Engineer: The target is a carboxymuconolactone decarboxylase family protein from Actinomycetes: MRTDRDAGRKIRLMMQGKKADTFEAIQRALDPEMFEWTEEFNFGTVWTRPGLDFDDRILIAITALAVQGGPIRNYLHGAIQAGIDPMRIHETLVMLTPYAGFSVAMDALQVWGDVVRSERRRGAIVDCPVEDIDLEYKKPT

The starting design is a 72-residue minibinder: SEVREELKEGVKEFLEQPENVREFIQFLRELKAENPDPKISAEIDKLLEEVRGAMMGDPGSLNDMEDFLAED

This is the structural model for those sequences.
Amino acid sequence: MRTDRDAGRKIRLMMQGKKADTFEAIQRALDPEMFEWTEEFNFGTVWTRPGLDFDDRILIAITALAVQGGPIRNYLHGAIQAGIDPMRIHETLVMLTPYAGFSVAMDALQVWGDVVRSERRRGAIVDCPVEDIDLEYKKPT
Amino acid sequence: SEVREELKEGVKEFLEQPENVREFIQFLRELKAENPDPKISAEIDKLLEEVRGAMMGDPGSLNDMEDFLAED
């Protein structure tokens, strides 16, 4: 019983880092029991099942959210923080194209580009084919 | 700009008291509705996406909010 809650918290800390308490406060403000179910069931039970690596679970979650139009920005940041190879993240989003449609894939890749550039500005090494853009200056066109 | 400073103050207040998430969302929606500037609107959309992810219990970070506070 406590093991599921403890395991869920560990998973959340791996992805949310020092913001874990902030995420908890946000979700508890909506419904405290929904937070407990998220921690104990989603992260403590589903994410801890054997047979699938943590990195693969993140890529699957990003794919599912991107297809349904859900928010992927936090997951993309979390994937970089968790040390997932950025090329794997990039190619996962490209794979949306033949199955979810070109516009879904391009929307996800746009969000990914913003995330990559943000993380590079924070000093992260994010090795993938996203070009850096100097947001402080652009030549007129 | 005056709108950008108002937005920064709202983000700072929210990060200090994240239990006020409903009020913060309403603030963002109202500010977006009042502001035709596409750059400000795009920034608000990124903040809304981060908050919605956190409300759904998604893993991740609030890095874009911190980056936004550090800009300008």
């Amino acid at each position: 019983m406590r093991t599921d809650r403890d395991a869920g918290r560990k998973i959340r800390l791996m992805m949310q880092g020092k913001k874990a308490d902030t995420f908890e406060a946000i979700q508890r403000a909506l419904d405290p029991e929904m937070f407990e179910w998220t921690e104990e069931f989603n992260f403590g039970t589903v994410w801890t099942r054997p047979g699938l690596d943590f990195d693969d679970r993140i890529l699957i979650a990003i794919t599912a959210l991107a297809v349904q139009g859900g928010p992927i920005r936090n997951y993309l940041h979390g994937a970089i923080q968790a040390g997932i190879d950025p090329m794997r993240i990039h190619e996962t989003l490209v794979m949306l194209t033949p199955y979810a449609g070109f516009s879904v894939a391009m929307d996800a890749l746009q969000v990914w580009g913003d995330v990559v550039r943000s993380e590079r500005r924070r000093g992260a090494i994010v090795d993938c084919p996203v070009e850096d853009i100097d947001l402080e200056y652009k030549k007129p066109t | 700009s005056e709108v950008r400073e108002e937005l920064k103050e709202g983000v700072k207040e929210f990060l200090e008291q994240p239990e006020n998430v409903r009020e913060f969302i309403q603030f963002l929606r109202e500010l977006k509705a009042e502001n035709p500037d596409p750059k400000i609107s795009a920034e608000i959309d990124k903040l809304l996406e981060e908050v919605r992810g956190a409300m759904m219990g998604d893993p991740g970070s609030l890095n874009d909010m911190e980056d936004f506070l550090a800009e300008d």

Where does it sit?

Analyst: On a mostly helical site. The binder's F14, P18, V21, R22, A54 and M55 cover the target's stretch from T22 to L30. Its third and fourth helices reach target K19, P71, R73, N74, H77 and R122, among others. Every structure here is computed, and every effect on binding is a model's judgment of the interface, not a measurement.

Engineer: Take E49D/E50L/S61T. Binder E49 forms a salt bridge with target R73, the E50 backbone hydrogen-bonds to target N74, and S61 to target Q81.

Analyst: Predicted affinity decreases, and the model cannot place the mutant reliably. The shorter aspartate may fall short of R73, though any of the mutations could contribute.

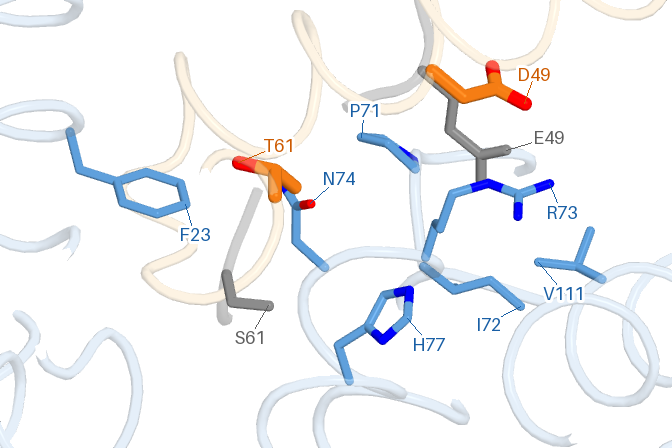
S61T and E49D laid onto the starting pose near target R73, N74 and H77, with old side chains gray, new ones orange and target residues blue. Throughout, dashed lines are the polar contacts of just the one model drawn; some don't hold up in repeat predictions, and the text doesn't count them.

Engineer: What about E19D/E49P/S61G? Binder E19 only grazes target A25 and A29, while E49 and S61 hold target R73 and Q81.

Analyst: It is a poorer predicted binder, with an uncertain pose. Proline and glycine remove those polar side chains, and both tend to weaken helices.

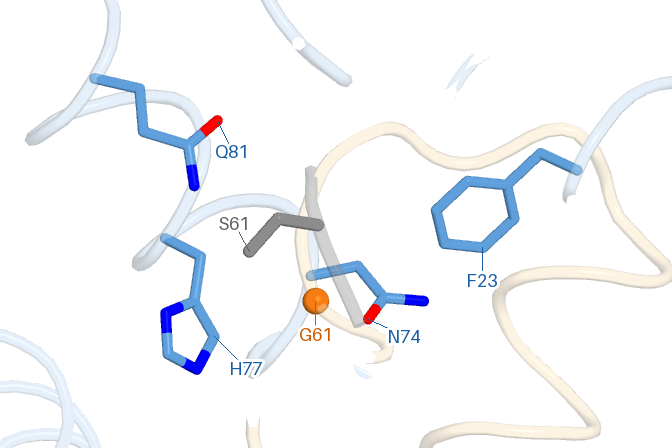
S61G near target F23, N74, H77 and Q81.

Engineer: And R22E/M56Y/P59L/D67Q? Binder R22 hydrogen-bonds to the backbone of target A29 and L30. M56 rests on target P71, P59 on target M15, F43 and Y75, and D67 pairs with target R122.

Analyst: This is predicted to stabilize the complex, and it becomes the parent, the design that new mutants are built on and compared with. L59 keeps the proline's partners and adds target I11, R12 and W47, while Y56 stays on P71. E22 loses the backbone bonds, and Q67 loses the salt bridge but bonds to target S118. Broader hydrophobic packing by leucine may outweigh those losses, but its effect isn't isolated.

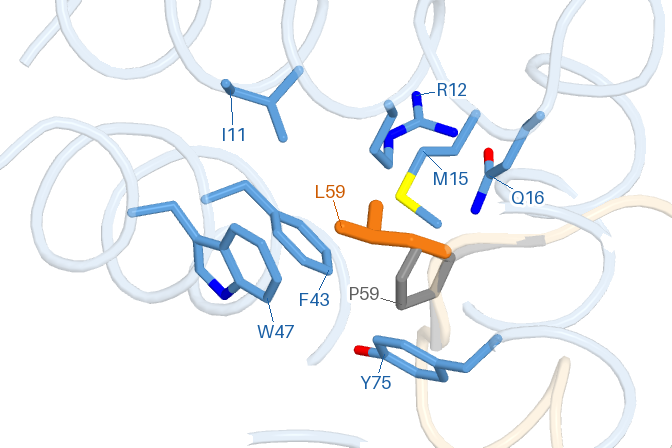
P59L among target I11, R12, M15, F43, W47 and Y75.

Engineer: Consider E49K/Y56R/N63H/E66R. Binder E49 pairs with target R73, Y56 lies on target P71, N63 bonds to target E119 and R122, and E66 pairs with target K19 and R122.

Analyst: It is predicted to be severely damaging, and no dependable pose emerges. Putting positive charges where acids faced lysine and arginine probably turns attraction into repulsion.

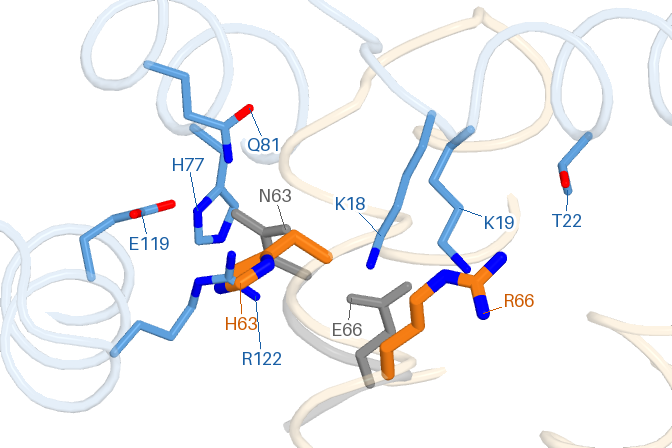
N63H and E66R laid onto the parent's pose near target K19, E119 and R122.

Engineer: How does G60R/L62T/E66K fare? Binder G60 skims target M15, F23 and their neighbors, L62 lies against target T22 and F23, and E66 bridges target K19 and R122.

Analyst: Predicted affinity decreases sharply, leaving the placement unclear. Arginine may crowd the glycine's space, threonine offers less nonpolar surface, and lysine reverses a complementary charge.

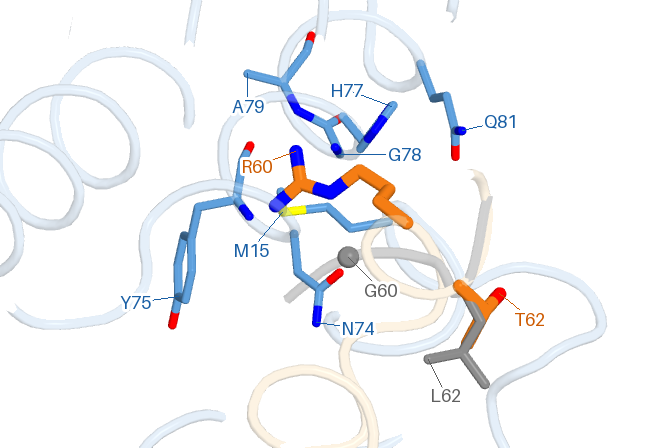
G60R and L62T laid onto the parent's pose near target M15, N74, Y75 and H77.

Engineer: What of V21M/R52K/Y56E? Binder V21 contacts target I26, and both R52 and Y56 lean on target P71.

Analyst: The mutant is a poorer predicted binder and has no trustworthy pose. Glutamate may cover the nonpolar proline ring less well than tyrosine does.

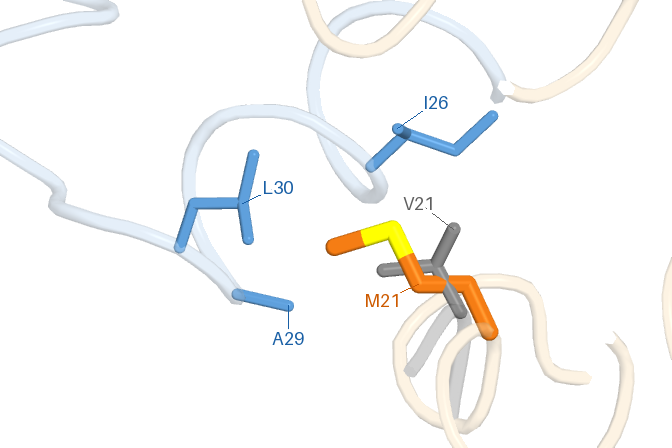
V21M beside target I26, A29 and L30.

Engineer: Then E19M/Y56M/D58F? Binder E19 is peripheral, Y56 covers target P71, and D58 hydrogen-bonds to target N74 and, through backbone, Q16.

Analyst: It is predicted to destabilize the complex greatly, with the binder's position unresolved. Methionine occupied 56 at the start, so losing the polar D58 side chain seems a likelier cause.

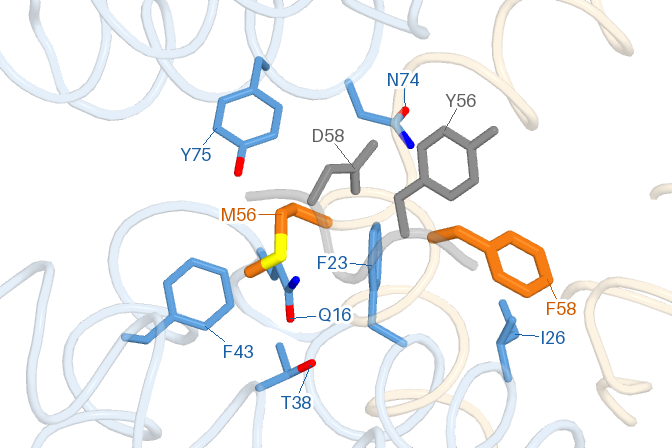
D58F and Y56M laid onto the parent's pose near target Q16, F23, N74 and Y75.

Engineer: Take E22D/S61N/L62Q. Binder E22 touches target L30, S61 now only brushes the target, and L62 meets target T22 and F23.

Analyst: This is a much poorer predicted binder, and its docking is uncertain. A polar amide plausibly suits the F23 ring less well than leucine.

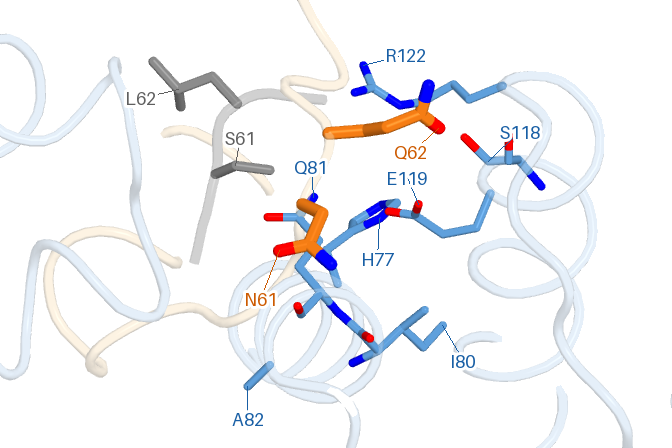
L62Q and S61N laid onto the parent's pose near target H77, Q81, E119 and R122.

Engineer: What happens with R52T/D58S/L59V/D64K? Binder R52 rests on target P71, D58 bonds to target N74, L59 nestles against target M15, F43 and W47, and D64 pairs with target R73.

Analyst: Predicted affinity decreases steeply, and the model settles on no arrangement. The shorter side chains may lose reach, while K64 could repel R73.

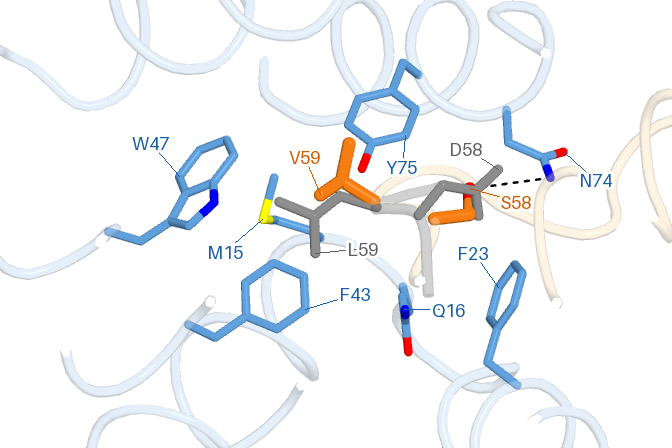
L59V and D58S near target M15, F43, W47, N74 and Y75.

Engineer: And D58F/L62P/Q67D? Binder D58 bonds to target N74, L62 contacts target F23, and Q67 bonds to target S118.

Analyst: It is predicted to be damaging, with a doubtful pose. D67 restores the starting residue, so suspicion falls more on the lost polar group at 58 and a proline within the fourth helix.

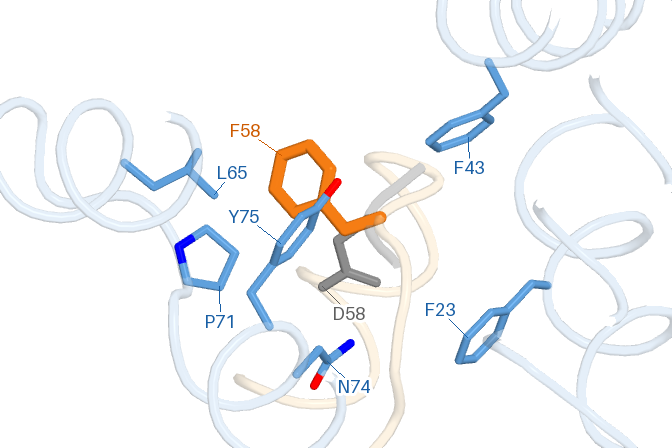
D58F near target F23, F43, P71, N74 and Y75.

Engineer: Consider E50D/R52K/A54M/E66L. The binder's E50 backbone bonds to target N74, R52 touches target P71, A54 sits against target F23 and I26, and E66 pairs with target K19 and R122.

Analyst: The mutant is predicted to destabilize the complex strongly and cannot be positioned with confidence. Leucine forms no salt bridges, and methionine may be too large for the alanine's place.

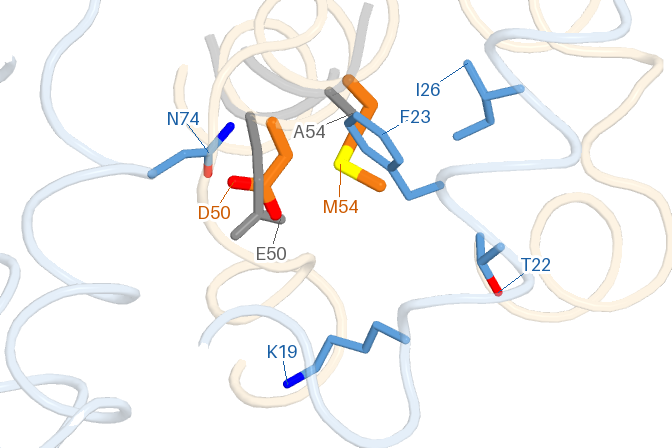
A54M and E50D near target T22, F23, I26 and N74.

Engineer: How about E22V/A54Q/L59K/E71Q? Binder E22 meets target L30, A54 target F23 and I26, and L59 the target's hydrophobic patch around F43. Binder E71 hardly reaches target R121.

Analyst: It is a far poorer predicted binder, with no reliable placement. Glutamine and lysine bring polar groups to largely nonpolar contacts, which is probably costly.

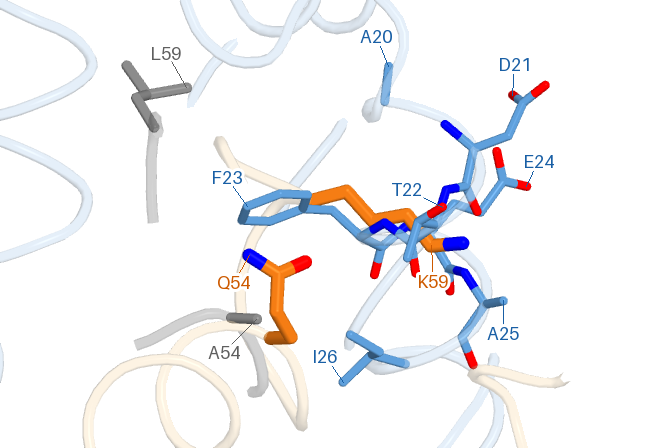
L59K and A54Q laid onto the parent's pose near target T22, F23 and I26.

Engineer: What about M55L/D58L/E71D? Binder M55 lies on target L30, D58 bonds to target N74, and E71 sits at the fringe.

Analyst: Predicted affinity decreases greatly, and the pose is unsettled. Two changes are conservative, which points tentatively to leucine's inability to replace the aspartate's hydrogen bonding.

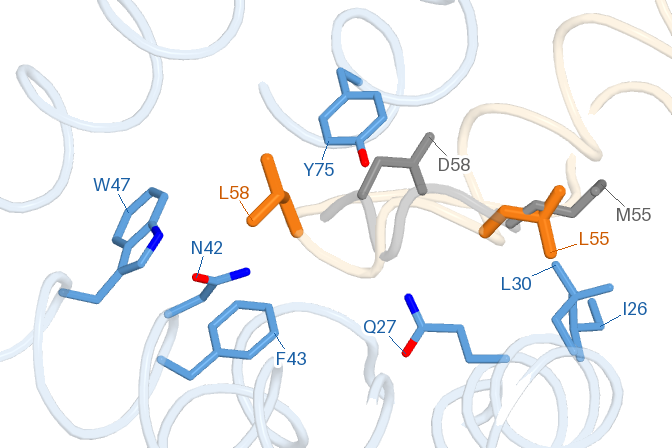
D58L and M55L near target I26, Q27, L30, F43 and Y75.

Engineer: Then P18M/G60W/N63H? Binder P18 rests on target T22 and A25, G60 passes close to target F23 and N74, and N63 bonds to target E119 and R122.

Analyst: This is predicted to be very damaging, without a credible pose. Tryptophan may not fit where glycine did, and losing proline could loosen the binder's loop.

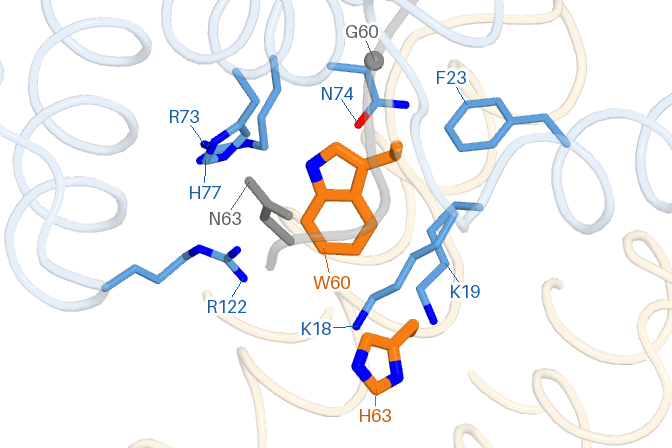
G60W and N63H laid onto the parent's pose near target F23, N74, H77 and R122.

Engineer: Take E22R/K39E/E50N. Binder E22 touches target L30, K39 has no lasting target contact, and the E50 backbone bonds to target N74.

Analyst: Predicted affinity increases greatly, and this becomes the parent. The restored R22 again hydrogen-bonds to the backbone of target A29 and L30, which glutamate did not. Neither E39 nor N50 keeps a steady contact. The binder also shifts: D58 takes over the salt bridge to target R73 from E49, Y56 gains a backbone bond to N74, and A54 leaves target F23 and I26. Both the arginine and the new seating may contribute.

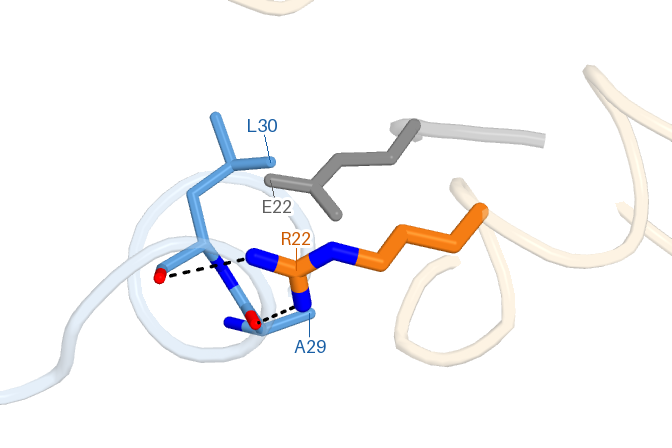
E22R beside target A29 and L30.

Engineer: What of M55V/G57L/D64T? Binder M55 covers target L30 and makes a backbone bond to target Q27. G57 skims target F23 and Q27, and D64 now just brushes target S118.

Analyst: It is a much poorer predicted binder whose position is ambiguous. Valine may not reach L30, and leucine could restrict a turn that glycine allows.

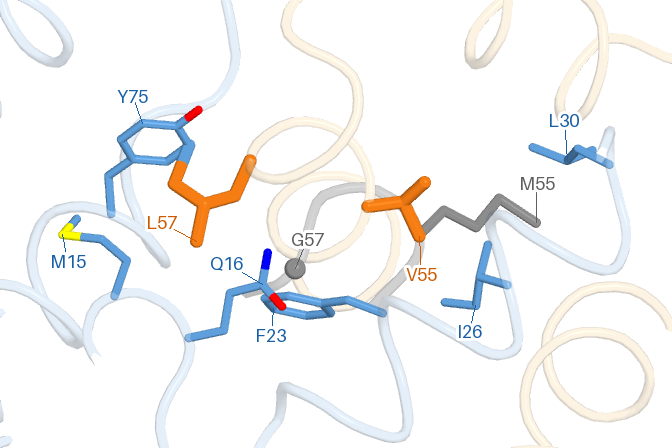
M55V and G57L near target Q16, F23, I26 and L30.

Engineer: And F14W/R22Y/L59Q? Binder F14 contacts target I26, R22 bonds to the target backbone at A29 and L30, and L59 now lies against target Q16, K19, F23 and Q81.

Analyst: The mutant is predicted to destabilize the complex substantially. W14 stays on I26, but binder V21 loses it. Y22 touches L30 without the hydrogen bonds. Q59 bonds to the target's M15 backbone but gives up K19 and Q81, while binder N63 gains a bond to K19. The new bonds apparently don't repay the lost ones and the reduced packing.

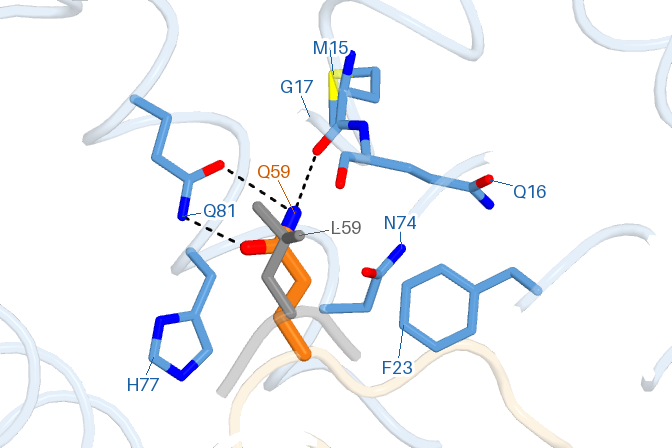
L59Q near target M15, Q16, F23 and Q81.

Engineer: How does G60L/L62Q/E66H fare? Binder G60 grazes target H77, L62 lies on target K19, T22 and F23, and E66 pairs with K19.

Analyst: Predicted affinity decreases heavily, and no convincing pose is found. Losing both the leucine packing and the salt bridge around K19 is a plausible cause.

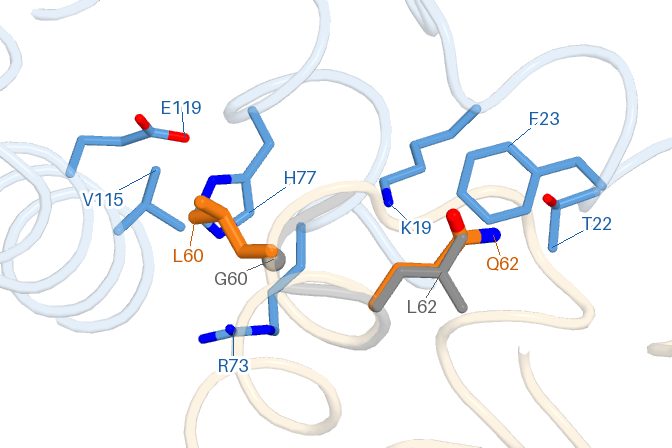
L62Q and G60L laid onto the parent's pose near target K19, T22, F23 and H77.

Engineer: Consider K46A/Y56L/N63Y. Binder K46 has no persistent target contact now, Y56 rests on target P71 with a backbone bond to N74, and N63 touches target R122.

Analyst: It is predicted to be advantageous and is carried forward. L56 keeps both of the tyrosine's contacts, Y63 lies against R122, and A46 stays clear. Elsewhere, binder L59 gains target H77 and D64 regains its salt bridge with target R73. An aromatic ring can stack well on arginine, but the contacts don't single out a cause.

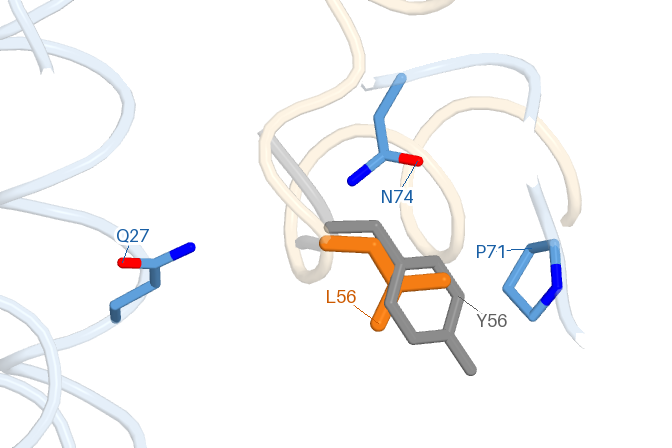
Y56L near target Q27, P71 and N74.

Engineer: Which design comes out best overall?

Analyst: That one, a far better predicted binder than the start, with a confidently modelled interface. It carries K39E/K46A/E50N/M56L/P59L/N63Y/D67Q, with R22 restored: SEVREELKEGVKEFLEQPENVREFIQFLRELKAENPDPEISAEIDALLENVRGAMLGDLGSLYDMEQFLAED

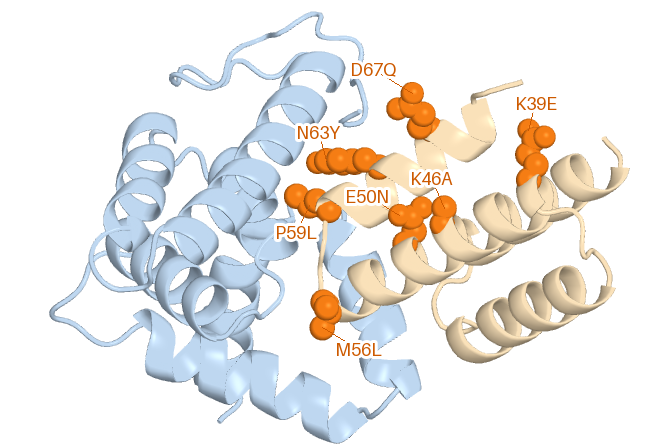
The final complex, with the target pale blue, the binder pale orange and side chains that differ from the start as orange spheres.

Engineer: So what does this target want from a binder?

Analyst: The predictions favor nonpolar cover for the target's T22, F23, I26 and L30, supplied by binder F14, P18, V21, M55, L59 and L62. They favor arginine at binder 22 to reach the target's L30 backbone, and leucine or tyrosine at 56 against target P71. The target's basic residues are best met by acids, with binder D58 and D64 facing R73 and E66 facing K19, while binder Y63 lies on target R122.

They disfavor replacing those acids with basic or hydrophobic residues, putting polar side chains at binder 59 or 62, adding bulk at binder G57 or G60, and introducing prolines within helices. Every mutant combines several mutations, so each single-position preference remains an inference.